Biochemist: The target is a DUF732 domain-containing protein from an unclassified Mycoabscvirus. Where does the antibody Fv sit on it?

Structural biologist: On a mostly helical surface. All structures and binding effects here are computed predictions, so experiments might show something different.

Biochemist: The target sequence is: MAALASPAPAHADPVIDYTGKTAPTVCALLDSTPTFGGIAVVGQLIHNDGLTYEAAGRVIKLSIEAFCPRHVALWNRFVDSANSQTPDHTPAVPAPAPTRVA

The starting Fv is: VH: QVQLVQSGAEVKKPGASVKVSCKASGYTISYLFMGWFRQAPGQGLEWIGDILPALGVLNYNEIFKGKATMTADTSTNTAYMELSSLRSEDTAVYYCSRITLRAGFDYWGQGTLVTVSS VL: DIQMTQRPDSLSASVGDRVTMSCKSSQSFNNGKNRWQFLTWYQQKPGQPPKLLIYWEDTRDSGVPDRFSGSGSGTDFTFTISSLQPEDIATYYCQNSDFSYSTFGQGTKVEIK

Predicted starting complex, target first:
């Protein structure tokens, strides 16, 4: 929570609003299954709420940054894997532009 | 179109078990929580638990631990809830429902009446 | 253990009336744990399963008419029907949940006078 910069409210971004409401749950799911498969399932859960796969990737990244930095290494490995290879034929959580967490 | 279709009504004697099925169509049960609820005659809703099949996550209401067992068969897109050691107070309509990350139960099965009588 | 208490247990109103009911939780939904709980409202008509109306305290589900609204925060939540219609005869439930616990209120029964 303290790691997130607190700019003036930008009320129009649905990804930020969704993340603020779901991040603790996203983090709990990653705690239970801290794997690439776990990330993919969480992405699918978010997509089933009506967000694009790109937006789901943003939600997961922001959730990790703000609520569960313990998963930063997992997330960065996932992003690196997605950027270096074409995904297989199964649905995956598309990483948006490869932005690592410092 | 999302639809949850439950198995038919059951009449059981005290001490028996019952297994209620919930077959989903219009989506794949692997990637959403499925919740189970009951409603005794004239009473409110009581949460039994929920299951996320793809991650193997199971959450039970404490009062149902050891009494209820939730499973899922992703090959038939069907969730199950088994209730053991039935008593007359277990007489209720049992519901399955799909749960989203929005914390909403957006589609419900039609309900399964389980009657426990001697 | 979170308890959800709804008031009133029942009410009777005329078509076109504004109807309001409350839901109170025994604990604040953001109590410093890593899990967040949100309040959801359901409608249940006799012989039917519950139907989702409002999630995240104040957000209507798709296809839910504008006359239904939710508000509140902390431990005190309100559900309002701005202009009661005959088809709104039902019992209304509030619910808190996260992915490891869920509790419903006892319901508020709404009848047309």
């Amino acid at each position: 929570m303290a790691a997130l910069a607190s700019p003036a409210p930008a009320h129009a971004d649905p990804v930020i609003d969704y993340t603020g409401k779901t991040a603790p749950t996203v983090c709990a799911l990653l705690d239970s299954t801290p794997t690439f498969g776990g990330i993919a399932v969480v992405g699918q859960l978010i997509h089933n709420d009506g967000l694009t796969y790109e937006a789901a990737g943003r939600v997961i990244k922001l959730s990790i940054e703000a609520f569960c930095p313990r998963h930063v290494a997992l997330w960065n490995r996932f992003v690196d894997s997605a950027n270096s290879q074409t995904p297989d034929h199964t649905p995956a959580v598309p990483a948006p532009a490869p932005t690592r967490v410092a | 179109q999302v639809q949850l279709v439950q198995s038919g009504a059951e009449v059981k004697k005290p001490g028996a078990s019952v297994k209620v099925s919930c077959k989903a169509s219009g989506y794949t049960i692997s990637y959403l929580f499925m919740g189970w609820f009951r409603q005794a005659p004239g009473q409110g809703l009581e949460w039994i638990g929920d299951i996320l099949p793809a991650l193997g996550v199971l959450n039970y209401n404490e009062i149902f631990k050891g009494k209820a067992t939730m499973t899922a068969d992703t090959s038939t897109n069907t969730a199950y809830m088994e209730l053991s050691s039935l008593r007359s107070e277990d007489t209720a309509v049992y519901y399955c429902s799909r749960i989203t990350l929005r914390a909403g139960f957006d589609y419900w099965g039609q309900g399964t009446l389980v009657t426990v009588s001697s | 253990d979170i308890q959800m208490t709804q008031r009133p247990d029942s009410l009777s109103a005329s078509v076109g009336d504004r109807v309001t009911m409350s839901c109170k939780s025994s604990q604040s939904f953001n109590n410093g744990k890593n899990r967040w709980q949100f309040l959801t409202w359901y409608q249940q008509k006799p012989g039917q399963p519950p139907k989702l109306l409002i999630y995240w305290e104040d957000t209507r589900d798709s296809g839910v008419p504008d006359r239904f609204s939710g508000s509140g925060s902390g431990t005190d939540f309100t559900f309002t029907i701005s202009s009661l219609q005959p088809e709104d005869i039902a019992t209304y439930y509030c619910q808190n949940s996260d992915f490891s616990y869920s509790t419903f209120g006892q319901g508020t029964k709404v009848e047309i006078k």

Numbering runs sequentially along each chain. Antibody residues carry VH or VL, and the others belong to the target. What would VH V57I + VL F38Y do to engagement?

Structural biologist: VH V57, in CDR-H2, has no stable contact, while VL F38, in CDR-L1, rests against K21. Predicted engagement is stronger, making this the current lead. The isoleucine grazes L29 and S32. The tyrosine keeps the packing and hydrogen-bonds to the K21 backbone, a plausible benefit of its hydroxyl, though neither substitution is tested alone.

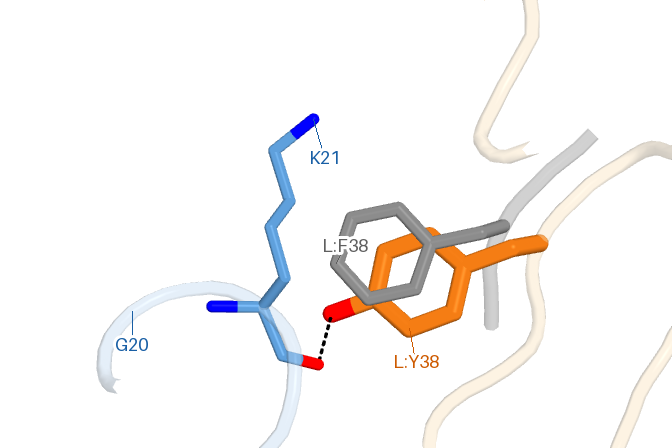
VL F38Y beside G20 and K21, with the old side chain gray, the new one orange and target residues blue. Here and below, any dashes link polar atoms that lie close in one sampled model; the text goes by what most predictions agree on, which may be fewer bonds.

Biochemist: Imagine the current lead with VH Y31T + VH I57E + VL Y38N. How does affinity compare?

Structural biologist: VH Y31, in CDR-H1, lies against V41 and Q44; the other two make the contacts just described. Predicted affinity is comparable, so the lead stays. The threonine meets Q44 and P96, with a backbone hydrogen bond to N48, and the glutamate hydrogen-bonds to S32. The asparagine loses K21, so gains and losses may cancel.

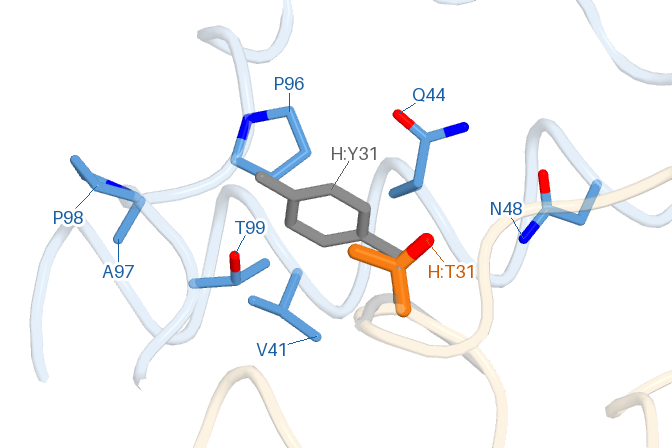
VH Y31T with V41, Q44, N48 and P96.

Biochemist: Would VH F33E + VH L55Y strengthen the grip?

Structural biologist: VH F33, in CDR-H1, contacts L29, and VH L55, in CDR-H2, contacts T33 and V41. The predicted grip is far weaker. No reliable pose emerges, but a charge beside L29 or a bulky ring beside V41 could disrupt nonpolar packing.

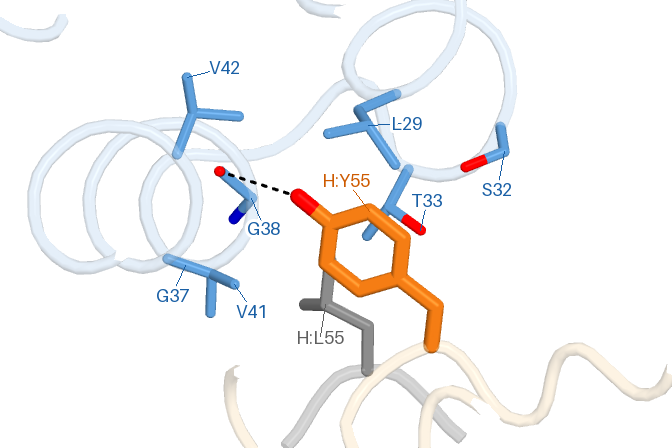
VH L55Y with T33, G38 and V41.

Biochemist: Does VH Y31W + VH L101V + VL Y38F enhance affinity?

Structural biologist: VH Y31 touches V41 and Q44, VH L101 in CDR-H3 sits against L45 and I46, and VL Y38 bonds to K21. Computed affinity is greatly diminished, and the new contacts are uncertain. Phenylalanine lacks the bonding hydroxyl, valine may fall short of its partners, and tryptophan may crowd its neighbors.

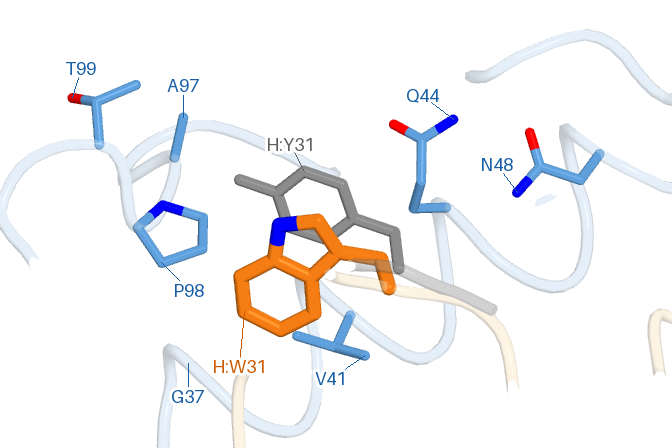
VH Y31W laid onto the earlier design's pose, near V41, Q44 and N48.

Biochemist: Would you expect VH R102Y + VL R35H + VL Y38W to help?

Structural biologist: VH R102, in CDR-H3, lies against D49 and makes a backbone hydrogen bond to it. VL R35, in CDR-L1, brushes A28, and VL Y38 holds K21. I expect this mutant to hinder engagement severely. Without a dependable pose, I can only suspect the lost positive charge near acidic D49 or the larger ring at K21.

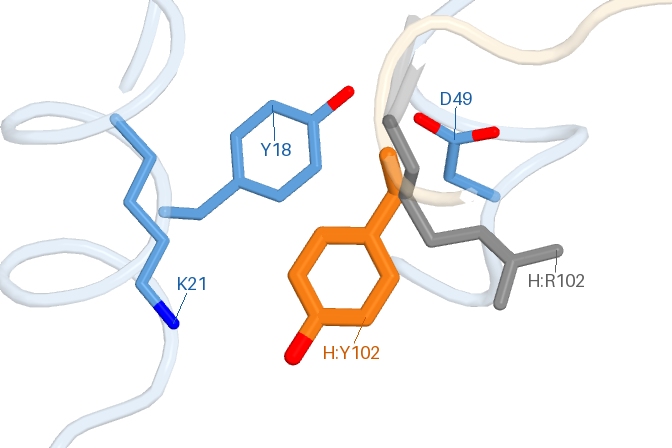
VH R102Y with Y18, K21 and D49.

Biochemist: Should I prioritize VH L52M + VH I57K?

Structural biologist: Both CDR-H2 residues make only light contact, VH L52 with V41 and L45, and VH I57 with L29 and S32. Deprioritize it, since predicted binding falls sharply. The mutant cannot be placed reliably, and those faint contacts don't explain so large a loss.

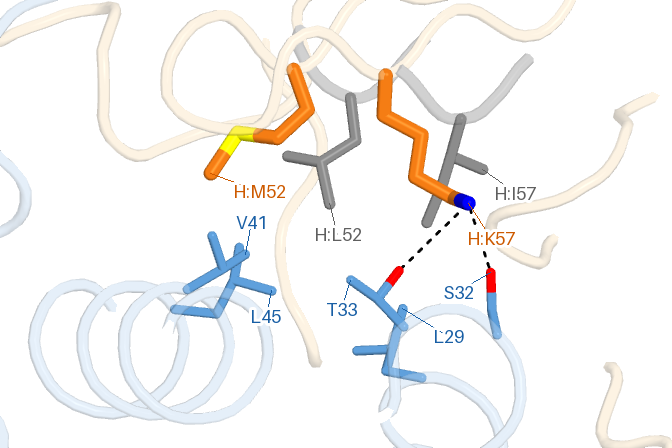
VH L52M + VH I57K with L29, S32, V41 and L45.

Biochemist: Predict the consequence of VH I57P + VL F99L.

Structural biologist: VH I57 skims L29 and S32, while VL F99, in CDR-L3, covers T25 and A28. Engagement is predicted to weaken. The pose is uncertain, but proline may distort CDR-H2, and leucine may cover the helix less well than a flat ring.

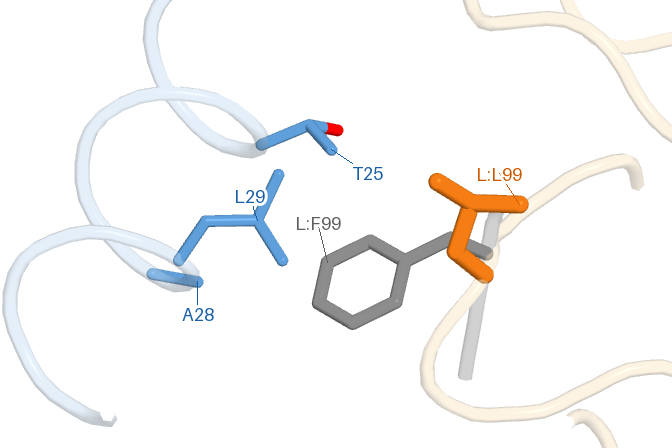
VL F99L with T25, A28 and L29.

Biochemist: How would a version differing only by VH L101Y + VL W56Y compare?

Structural biologist: VH L101 nestles against L45 and I46, and VL W56, in CDR-L2, against Y18 and K21. Modelled affinity is far lower, with no trustworthy pose. Tyrosine could be too bulky for the first site, too small for the second, or both.

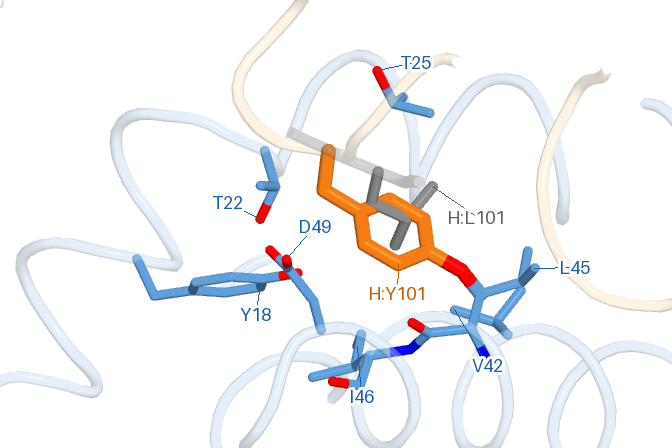
VH L101Y with L45, I46 and D49.

Biochemist: Would VH T100N + VL Y38W + VL W56Q tighten the grip?

Structural biologist: VH T100, in CDR-H3, just reaches D49. Both VL aromatics contact K21, and VL W56 also meets Y18. The computed grip weakens greatly, and the contacts are unresolved. Enlarging one ring and removing the other may spoil the packing around K21.

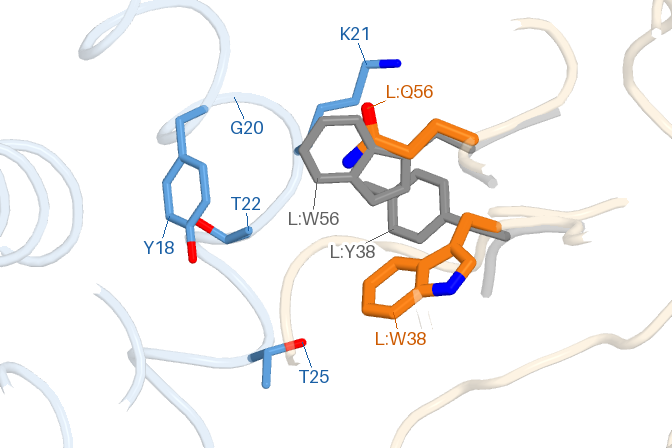
VL Y38W + VL W56Q laid onto the earlier design's pose, near Y18, K21 and T22.

Biochemist: Does VH L32Y + VL N34S show enhanced affinity?

Structural biologist: VH L32, in CDR-H1, leans on N48, while VL N34, in CDR-L1, has no lasting contact. Predicted affinity is greatly enhanced, and this becomes the current lead. The tyrosine still meets N48, the serine has no stable partner, and neighboring VH Y31 gains a backbone hydrogen bond to N48. The ring may seat the loop better, though I cannot separate the two substitutions.

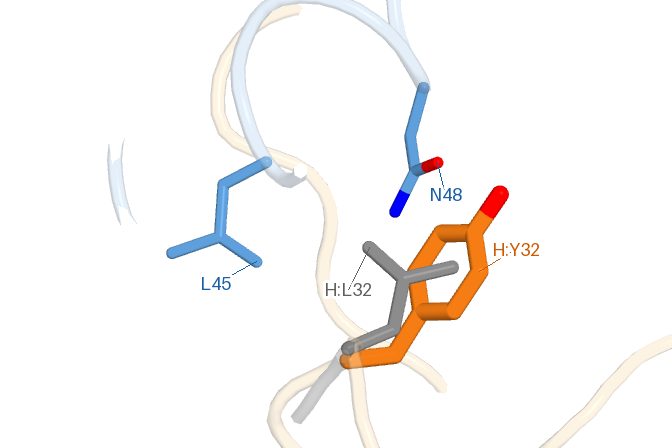
VH L32Y with L45 and N48.

Biochemist: Should VL R35G + VL W36T help engagement?

Structural biologist: VL R35 now grazes F67. Next to it, VL W36 covers G20, P24 and F67 and hydrogen-bonds to the G20 backbone. Predicted engagement seems unaffected, so the lead stays. Neither new residue keeps a steady contact, suggesting that the tryptophan contributes less than its footprint implies.

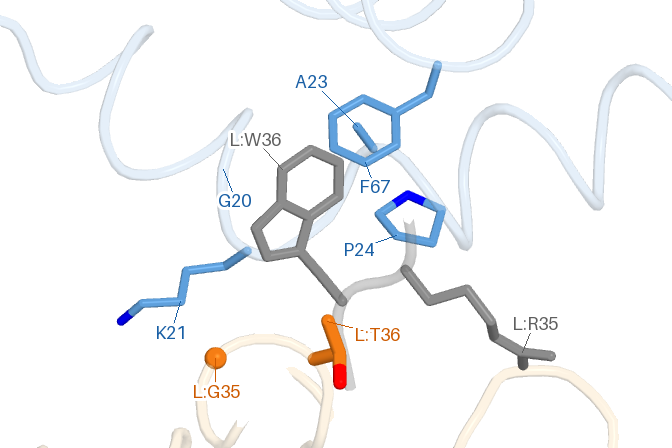
VL R35G + VL W36T with G20, P24 and F67.

Biochemist: Is VH Y31Q + VH L101R worth prioritizing?

Structural biologist: VH Y31 contacts Q44 and P96, bonds through its backbone to N48, and hydrogen-bonds to the A97 backbone. VH L101 rests on L45. No, predicted binding drops steeply, leaving no credible pose. A charge against hydrophobic L45 is my main suspect, since an earlier mutant tolerates losing the VH Y31 ring.

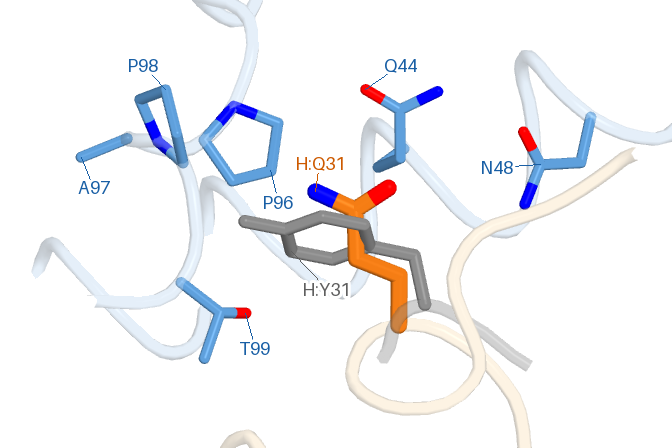
VH Y31Q laid onto the earlier design's pose, near Q44, N48, P96 and A97.

Biochemist: What do you predict for VH A54I + VH R102V?

Structural biologist: VH A54, in CDR-H2, touches V41, while VH R102 packs against and hydrogen-bonds to D49. I predict much weaker engagement. The isoleucine keeps V41, but the valine meets Y18 instead of D49, the pose shifts, and VL W56 loses Y18. Losing the D49 anchor may be responsible, although the bulkier isoleucine could also displace the Fv.

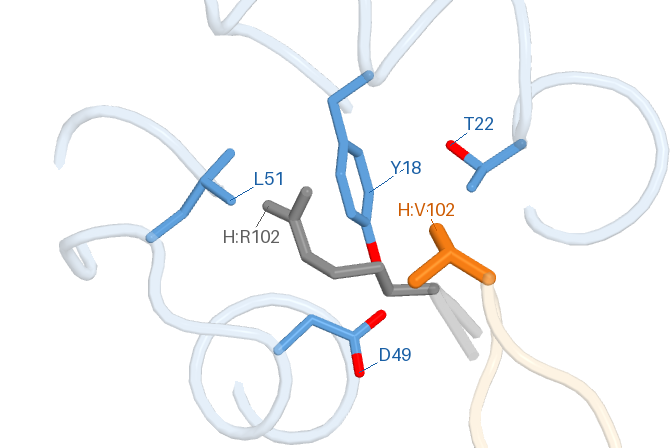
VH R102V with Y18, T22, D49 and L51.

Biochemist: Imagine adding VH S30A + VL W36T + VL D61Y. How does affinity compare?

Structural biologist: VH S30, in CDR-H1, brushes target T99, VL W36 covers G20, P24 and F67, and VL D61, in CDR-L2, has no stable partner. Predicted affinity is higher, making this the current lead. None of the new residues contacts the target steadily, but VL S34 now reaches F67. Removing the tryptophan may let CDR-L1 resettle, yet VL W36T also appears in a neutral mutant, so the source of the gain is unclear.

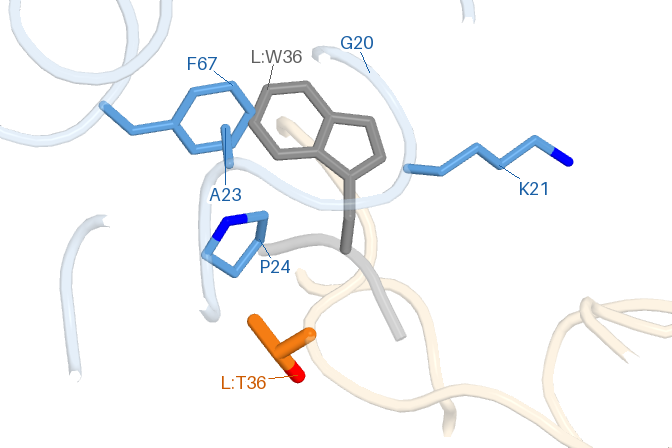
VL W36T with G20, P24 and F67.

Biochemist: Would VH P53A + VL R35G strengthen the grip?

Structural biologist: VH P53, in CDR-H2, has no persistent contact, and VL R35 only skims P24. Predicted binding stays roughly where it is, and the lead is unchanged. The alanine finds no steady partner and the glycine still skims P24, consistent with both positions being peripheral.

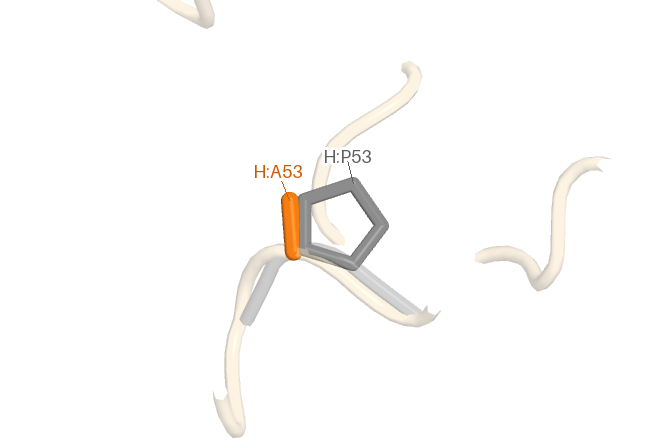
VH P53A, with no target residue close enough to draw.

Biochemist: Which design comes out best overall?

Structural biologist: The one carrying VH S30A + VH L32Y + VH V57I + VL N34S + VL W36T + VL F38Y + VL D61Y. Its predicted binding is far better than the starting Fv's, with a confidently modelled interface.

Its sequence is: VH: QVQLVQSGAEVKKPGASVKVSCKASGYTIAYYFMGWFRQAPGQGLEWIGDILPALGILNYNEIFKGKATMTADTSTNTAYMELSSLRSEDTAVYYCSRITLRAGFDYWGQGTLVTVSS VL: DIQMTQRPDSLSASVGDRVTMSCKSSQSFNNGKSRTQYLTWYQQKPGQPPKLLIYWEDTRYSGVPDRFSGSGSGTDFTFTISSLQPEDIATYYCQNSDFSYSTFGQGTKVEIK

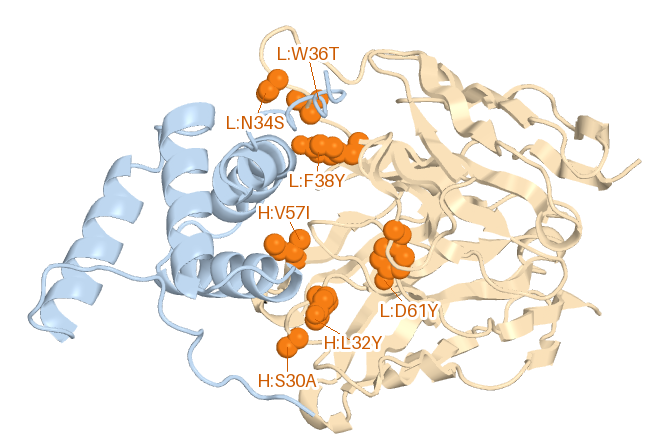
The whole final complex, with the target pale blue, the binder pale orange and side chains that differ from the start as orange spheres.

Biochemist: So what does this target want from a binder?

Structural biologist: The predictions favor nonpolar packing on its helices: aromatic VH F33 and VL F99 around L29, small VH A54 and aliphatic VH L55 at V41, and VH L52 and VH L101 at L45. Around that patch, they favor VH R102 bonding to D49, VH Y32 and the VH Y31 backbone at N48, and the rings of VL Y38 and VL W56 against K21. VH P53, VL R35 and the original VL W36 look replaceable.

They disfavor mutants that put charge into the nonpolar patch, resize VH L101, replace VH R102 or VL W56, or enlarge VL Y38 to tryptophan. Because every mutant combines substitutions, each of these preferences remains an inference.